The target was an iron-binding zinc finger CDGSH type domain-containing protein from Neognathae.

Target sequence: MRMLSPAALVTLVRAAAGGGVRRCRAPPAGPRIPAVRRSSGAPQPVVAAKEPFPVELKAGKTYAWCSCGHSKRQPFCDGAHKKAAPGLSPLRFTPAEDALVWLCGCKRTRTPPYCDGTHKEEAVQGAPLPPRP

Starting antibody Fv: VH: DVQLQESGPSLVKPSQTLSLTCSVTGDSRTSGKLSWIRKFPGNRLEYMGYVLSDGYANYNPSLKSRISITRDTSKNQYYLDLNSVTTEDTATYYCANSLFVYWGQGTLVTVSA VL: DIVLTQSPATLSVTPGNSVSLSCRASQSVRSYLHWYQQKSHESPRLLIKAASERLSGIPSRFSGSGSGTDFTLSINSVETEDFGMYFCQQYAYLPLTFGGGTKLEIK

Predicted complex (target, then binder):
Amino acid sequence: MRMLSPAALVTLVRAAAGGGVRRCRAPPAGPRIPAVRRSSGAPQPVVAAKEPFPVELKAGKTYAWCSCGHSKRQPFCDGAHKKAAPGLSPLRFTPAEDALVWLCGCKRTRTPPYCDGTHKEEAVQGAPLPPRP
Amino acid sequence: DVQLQESGPSLVKPSQTLSLTCSVTGDSRTSGKLSWIRKFPGNRLEYMGYVLSDGYANYNPSLKSRISITRDTSKNQYYLDLNSVTTEDTATYYCANSLFVYWGQGTLVTVSA
Amino acid sequence: DIVLTQSPATLSVTPGNSVSLSCRASQSVRSYLHWYQQKSHESPRLLIKAASERLSGIPSRFSGSGSGTDFTLSINSVETEDFGMYFCQQYAYLPLTFGGGTKLEIK
């Protein structure tokens, strides 16, 4: 969001990239049309998997979803972002309830950490996967 | 233990909105996510979608924008709205917890002129 | 969408005999497959999760096996309360999908 002059006061609405997939809303706290901060050193996340990961979450447990795609323990962080993707960090969350969910593997979801169907886009399906160890 | 119960009208006219409620009682730690499933005549089951306690929802693309699944956090109730119904929406509707261990007893909804 | 094909559609068995029910997926679902029983006028009952993990309270005569695309529910020594519908369900891919069911009936 850029607020450099009164004449540019109009709220910039960033349309989500990836048209044509269904979107699930992020948590409903507060109204905000999407906006993203960028740092000049932050690389784009790599696609770690072309399908979501089904996960049984436990209430009260804190999880660290890998946002960069480099973790060897997908869909969760193993610290790889510190070297491979400085400027990206895991998304930490603590579910209030036990739940079976589908966590994003393509790292392009607009509702992190949950799958929104973005993995079905050709750009994701055609992307190379990281080398396996 | 968790108990789920569906409620709502048993008869809905074509083109109207089908609205159902799932009421949840018992230990909420085992029933945070709620799913809706329906069973058509002829024993075909269809997964409709789910909602999490934070309001995140995911829907079967076959229902597109006709479906809405929501939650009232103060009442521990979950809602299914299905717009523009046709006779092909006649089914028994179930709610189930995220692990599919606890199911409501189901409610038959007939769509008929 | 992942298609789950269950066979046979109907299986007639004398109580005491053993049976196997088949579920085949249109592509690999790994081990992300559930088995349900549904008797007349009842809700589905989860029997086996993750292809082979029997839930607490489910009789040991029920067992699940398989991975990838081919899955089997086995019932050793069928009892009269076992008659009804059996469904498989995959949860590897959204949307979740169910098989068409196998009706287990008395011979």
């Amino acid at each position: 969001m850029r607020m450099l002059s009164p004449a540019a006061l109009v709220t910039l609405v960033r349309a989500a990239a990836g048209g044509g997939v269904r979107r699930c809303r992020a948590p409903p706290a507060g109204p905000r049309i999407p906006a993203v901060r960028r740092s000049s050193g932050a690389p784009q996340p790599v696609v770690a998997a072309k399908e979501p990961f089904p996960v049984e979450l436990k209430a009260g447990k804190t999880y660290a979803w890998c946002s960069c795609g480099h973790s060897k323990r997908q869909p969760f962080c193993d610290g790889a972002h510190k070297k491979a993707a400085p400027g990206l960090s895991p998304l930490r969350f603590t579910p209030a309830e036990d739940a079976l969910v589908w966590l994003c593997g393509c790292k392009r979801t607009r509702t992190p950490p949950y799958c929104d169907g973005t993995h079905k886009e050709e750009a994701v399906q055609g992307a190379p996967l990281p080398p396996r160890p | 233990d968790v108990q789920l119960q569906e409620s709502g009208p048993s008869l809905v006219k074509p083109s109207q909105t089908l609205s159902l409620t799932c009421s949840v009682t018992g230990d909420s730690r085992t029933s945070g996510k709620l799913s809706w499933i329906r069973k058509f005549p002829g024993n075909r089951l269809e997964y409709m979608g789910y909602v999490l306690s934070d309001g995140y929802a995911n829907y079967n693309p076959s229902l597109k924008s006709r479906i809405s699944i929501t939650r009232d956090t103060s009442k521990n109730q979950y809602y299914l709205d299905l717009n523009s119904v046709t006779t092909e929406d006649t089914a028994t509707y179930y709610c189930a917890n995220s692990l599919f261990v606890y199911w409501g007893q189901g409610t038959l909804v007939t769509v008929s002129a | 969408d992942i298609v789950l094909t269950q066979s046979p559609a109907t299986l007639s068995v004398t109580p005491g005999n053993s049976v196997s029910l088949s579920c085949r997926a249109s592509q690999s679902v790994r081990s992300y497959l559930h088995w349900y029983q549904q008797k007349s006028h009842e809700s589905p009952r989860l029997l086996i999760k993750a292809a082979s993990e029997r839930l607490s309270g489910i009789p040991s005569r029920f067992s699940g096996s398989g991975s990838g695309t081919d899955f089997t529910l086995s019932i050793n020594s069928v009892e009269t309360e076992d008659f009804g519908m059996y469904f498989c369900q995959q949860y590897a891919y959204l949307p979740l999908t169910f098989g068409g069911g196998t009706k287990l009936e008395i011979k």

Every structure and every effect on binding described here was computed, and none was measured.

The first design put lysine in place of L:Arg30, in CDR-L1, and it ranked about level with the starting sequence. (H: and L: mark the antibody's heavy and light chains, each numbered sequentially, and unprefixed residues are the target's.) Neither version settled into a credible pose, so this swap of positive charges left no contacts to compare.

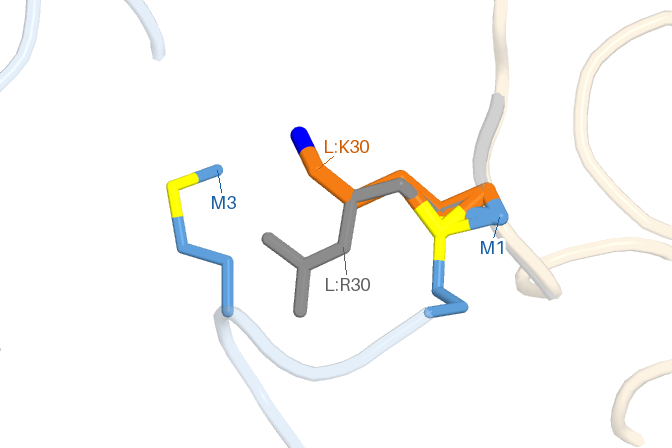
Lysine in place of L:Arg30 near Met1 and Met3, with the old binder laid onto the new pose; in close-ups the old side chain is gray, the new one orange and the target blue. Each close-up shows one of several predicted models, with close polar atoms joined by dashes; the text follows the consensus of the predictions, so the two can differ.

Phenylalanine in place of H:Tyr56, in CDR-H2, also left the ranking about where it was. The new ring lay against Thr111 and Tyr114 in a target loop, but the parent sequence offered no reliable pose for comparison. The tyrosine stayed.

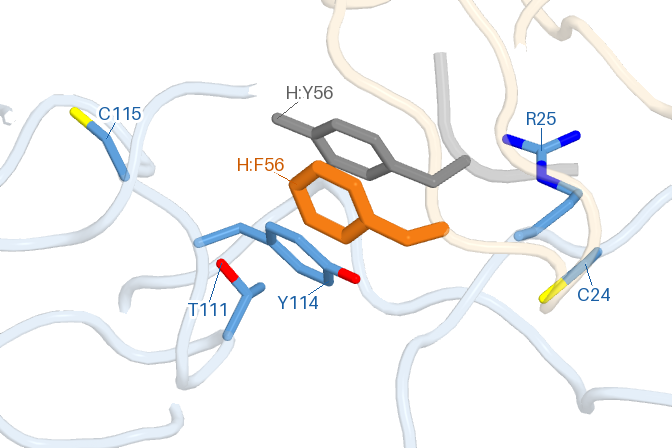
Phenylalanine in place of H:Tyr56, with Thr111, Tyr114 and Cys115.

With phenylalanine in place of L:Leu96, in CDR-L3, the design ranked lower. The binding mode was uncertain both before and after, so contacts could not explain the drop.

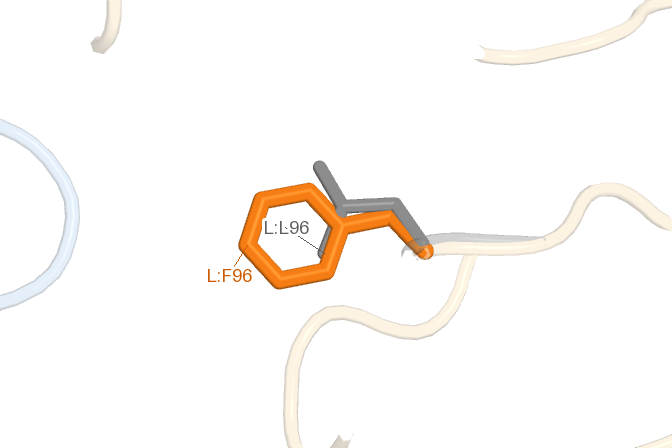
Phenylalanine in place of L:Leu96, with the old binder laid onto the new pose and no target residue near enough to draw.

Next came serine in place of H:Lys33, in CDR-H1, and this design ranked higher. Where the lysine version had lacked a dependable pose, the serine hydrogen-bonded to Glu97 through both backbone and side chain. Lysine might seem the natural partner for a glutamate, but a short polar residue probably let the two loops approach more closely. This became the parent sequence.

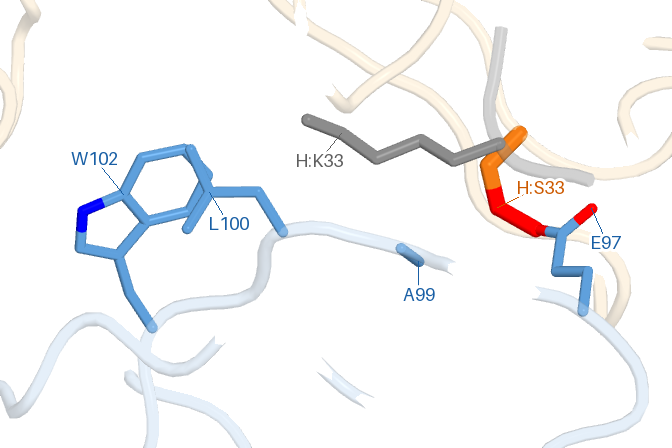
Serine in place of H:Lys33, with Glu97, Ala99, Leu100 and Trp102.

Threonine in place of H:Gly55, in CDR-H2, together with leucine in place of L:Tyr32, in CDR-L1, made little difference to the rank. Position H:55 had no lasting contact either way, and the leucine rested on Pro54 as the tyrosine had, suggesting that a sizeable nonpolar surface was enough there. The pose moved and L:Leu94 reached Cys115 and Lys120, but neither edit was kept.

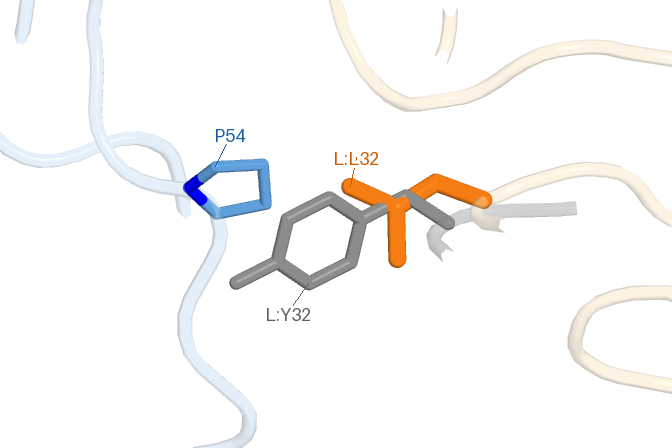
Leucine in place of L:Tyr32, with Pro54.

Tyrosine in place of H:Ser33 and aspartate in place of H:Asn58, in CDR-H2, ranked below the parent sequence. The tyrosine gave up the hydrogen bonds to Glu97 and leaned on Ala99 and Val101, while the aspartate lost the asparagine's faint contact with Cys115. As the pose shifted, H:Leu52 left Val101 and H:Leu99 left Glu56. Bulk at H:33 may have displaced the binder, though the aspartate could share the blame.

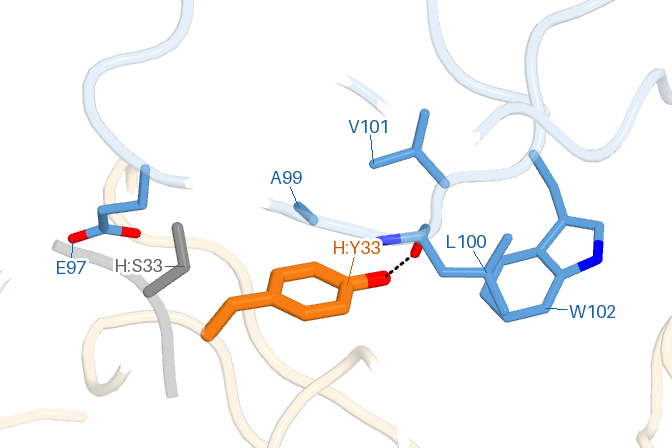
Tyrosine in place of H:Ser33, with Glu97 and Ala99 through Trp102.

The next design had valine in place of L:Tyr32 and asparagine in place of the framework residue L:Lys49, and it ranked far lower. The tyrosine had covered Pro54 and the lysine had formed a salt bridge with Glu56; afterwards no trustworthy pose remained. Valine is short and asparagine uncharged, so the pair plausibly loosened the hold on this target strand. Their separate costs were unknown.

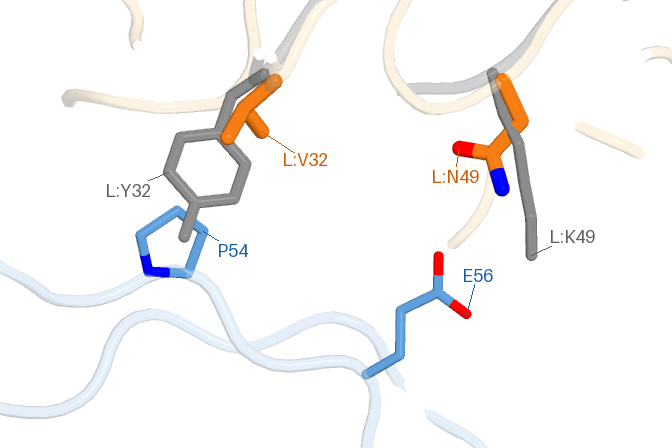
Valine in place of L:Tyr32 and asparagine in place of L:Lys49, laid onto the earlier design's pose beside Pro54 and Glu56.

Serine in place of H:Phe100, in CDR-H3, combined with alanine in place of L:Leu94, in CDR-L3, ranked lower. The phenylalanine's light touch on Leu100 disappeared, and the alanine only grazed Trp102, against which the leucine had packed. The pose changed too, costing H:Gly32 its backbone hydrogen bond to Glu97. Both edits removed nonpolar bulk beside a hydrophobic strand, a likely reason for the decline.

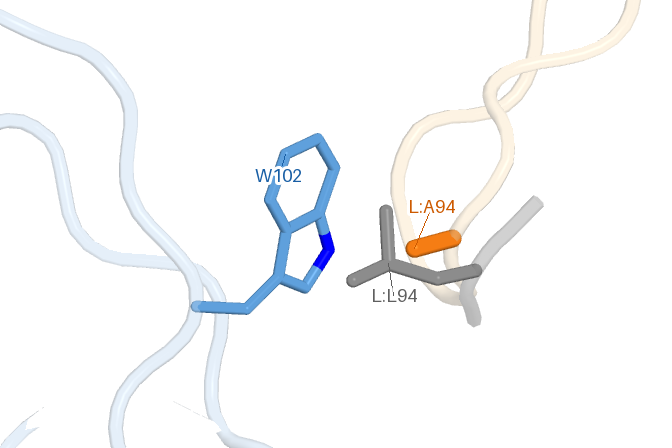
Alanine in place of L:Leu94, with Trp102.

Asparagine in place of H:Asp54, in CDR-H2, lifted the design above the parent sequence. Both residues merely brushed Tyr114, so the local contact did not explain it. In the shifted pose, H:Arg29 packed on Ala59 and made a backbone-to-backbone hydrogen bond with Asp98. H:Ser33 gained packing on Glu97, although it and H:Gly32 lost their backbone bonds to that residue. Removing a negative charge may have eased the approach to this acidic loop. The asparagine was carried forward alongside H:Ser33.

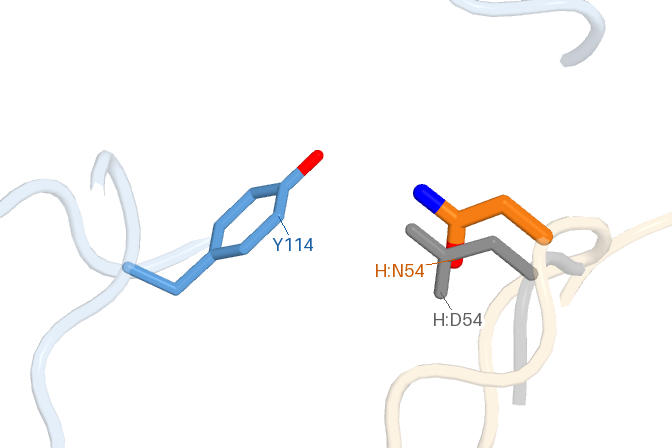
Asparagine in place of H:Asp54, with Tyr114.

The rank scarcely moved with proline in place of L:Tyr93, in CDR-L3. Proline lay against Glu51 just as tyrosine had, so the aromatic ring seemed dispensable. A change of pose brought H:Phe100 onto Leu100, L:Ala92 onto Pro54 and L:Leu94 onto Pro52, but the extra packing gave no clear advantage and the edit was dropped.

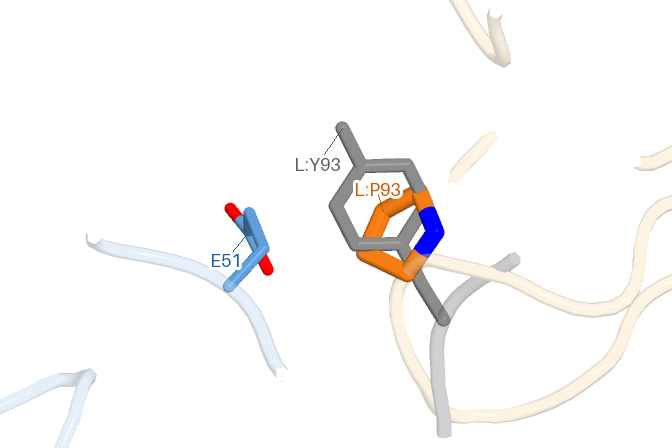
Proline in place of L:Tyr93, with Glu51.

A design with isoleucine in place of L:Leu94 ranked roughly even with the parent sequence. The isoleucine kept the packing on Trp102 and added Cys115, while the pose shifted and H:Ser33 lost its hydrogen bond to Glu97. Either branched hydrophobic residue appeared to suit the tryptophan, and the leucine remained.

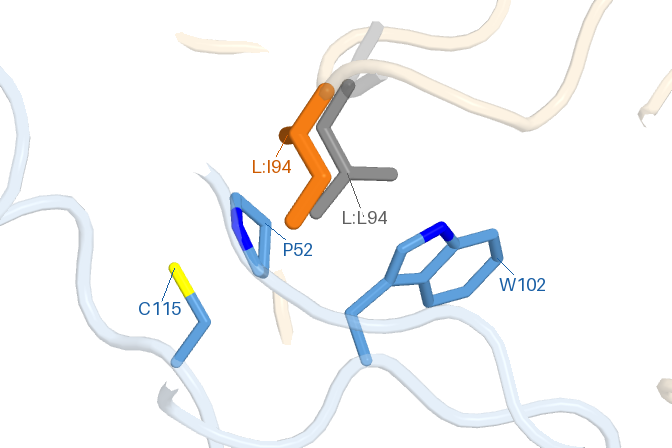
Isoleucine in place of L:Leu94, with Pro52, Trp102 and Cys115.

Aspartate in place of L:Tyr93 with proline in place of L:Leu96 ranked higher. Position L:93 traded Glu51 for packing on Pro52 and His119, and it hydrogen-bonded to that histidine, which sits in a helix. The proline lay on Trp102 as the leucine had. With the pose adjusted, H:Tyr56 gained a hydrogen bond to Thr111 and H:Ser98 lost its packing on Ala99. A carboxylate is a good partner for histidine and proline may have stiffened the loop, but neither edit was tried alone. Both entered the parent sequence.

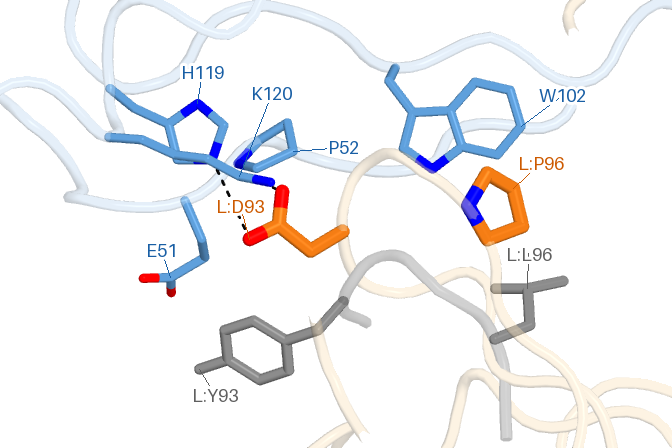
Aspartate in place of L:Tyr93 and proline in place of L:Leu96, with Glu51, Pro52, Trp102, His119 and Lys120.

Serine in place of H:Thr30, in CDR-H1, ranked no differently to speak of. The threonine's marginal contact with Asp98 vanished, as did the backbone hydrogen bond from H:Ser53 to Glu97. The threonine's methyl group seemed to matter little, and the parent sequence stood.

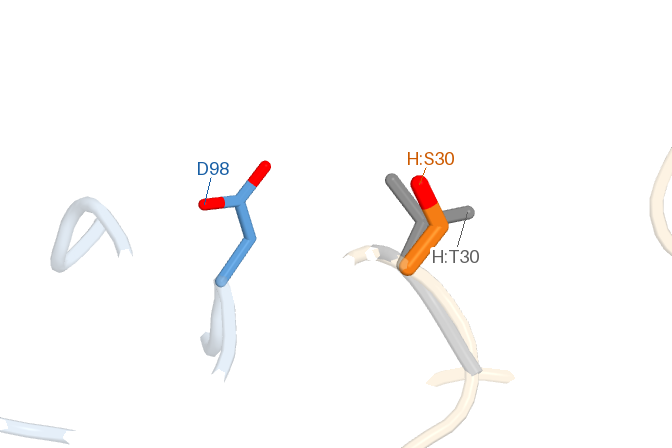
Serine in place of H:Thr30, with Asp98.

Tryptophan in place of H:Tyr50, in CDR-H2, plus asparagine in place of L:Asp93 sent the design lower in rank. The larger ring touched Val101 as well as Trp102. The asparagine kept Pro52 and the hydrogen bond to His119 but no longer packed on the histidine. The pose shifted, and H:Ser33 lost its bond to Glu97. Crowding by the tryptophan or loss of the charge could each have been responsible.

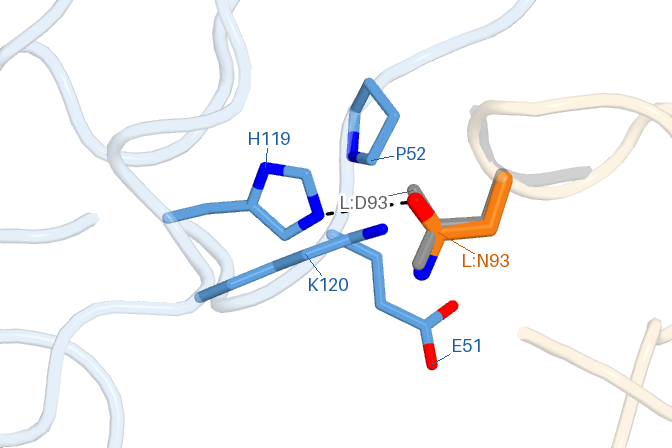
Asparagine in place of L:Asp93, with Glu51, Pro52, His119 and Lys120.

The best design overall therefore carried H:Ser33, H:Asn54, L:Asp93 and L:Pro96. It ranked far higher than the start, and its interface was predicted with moderate confidence.

Final sequence: VH: DVQLQESGPSLVKPSQTLSLTCSVTGDSRTSGSLSWIRKFPGNRLEYMGYVLSNGYANYNPSLKSRISITRDTSKNQYYLDLNSVTTEDTATYYCANSLFVYWGQGTLVTVSA VL: DIVLTQSPATLSVTPGNSVSLSCRASQSVRSYLHWYQQKSHESPRLLIKAASERLSGIPSRFSGSGSGTDFTLSINSVETEDFGMYFCQQYADLPPTFGGGTKLEIK

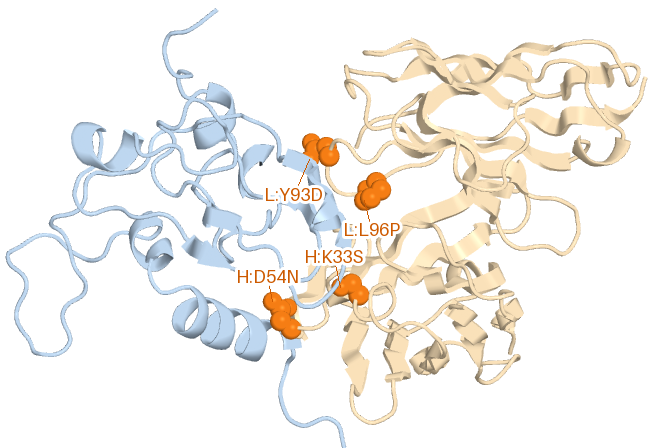
The whole final complex, with the target pale blue, the binder pale orange and the side chains that differ from the start as orange spheres.

Taken together, the predictions favored nonpolar cover for the target strand from Leu100 to Trp102. H:Tyr50, L:Leu94 and L:Pro96 gathered on Trp102, H:Leu52 on Val101, and H:Leu99, H:Phe100 and L:Tyr91 on Leu100. Pro54 suited a tyrosine or leucine at L:32, with the positive L:Lys49 meeting Glu56 nearby.

Around that core, the predictions favored small polar residues: serines at H:33 and H:53 for Glu97, neutral asparagine at H:54, and aspartate at L:93 for His119, the last adopted together with L:Pro96. H:Tyr56 and H:Asn58 hydrogen-bonded to the loop from Thr111 to Cys115, and H:Arg29 to the backbone of Asp98. A heavy-chain framework patch, including H:Asp81, also met Arg2, though no edit tested it.

The predictions argued against long or bulky residues at H:33 and, from a design with no reliable pose, phenylalanine at L:96. They also disfavored shrinking L:32 while removing the charge at L:49, trimming H:100 and L:94 together, and enlarging H:50 while neutralizing L:93.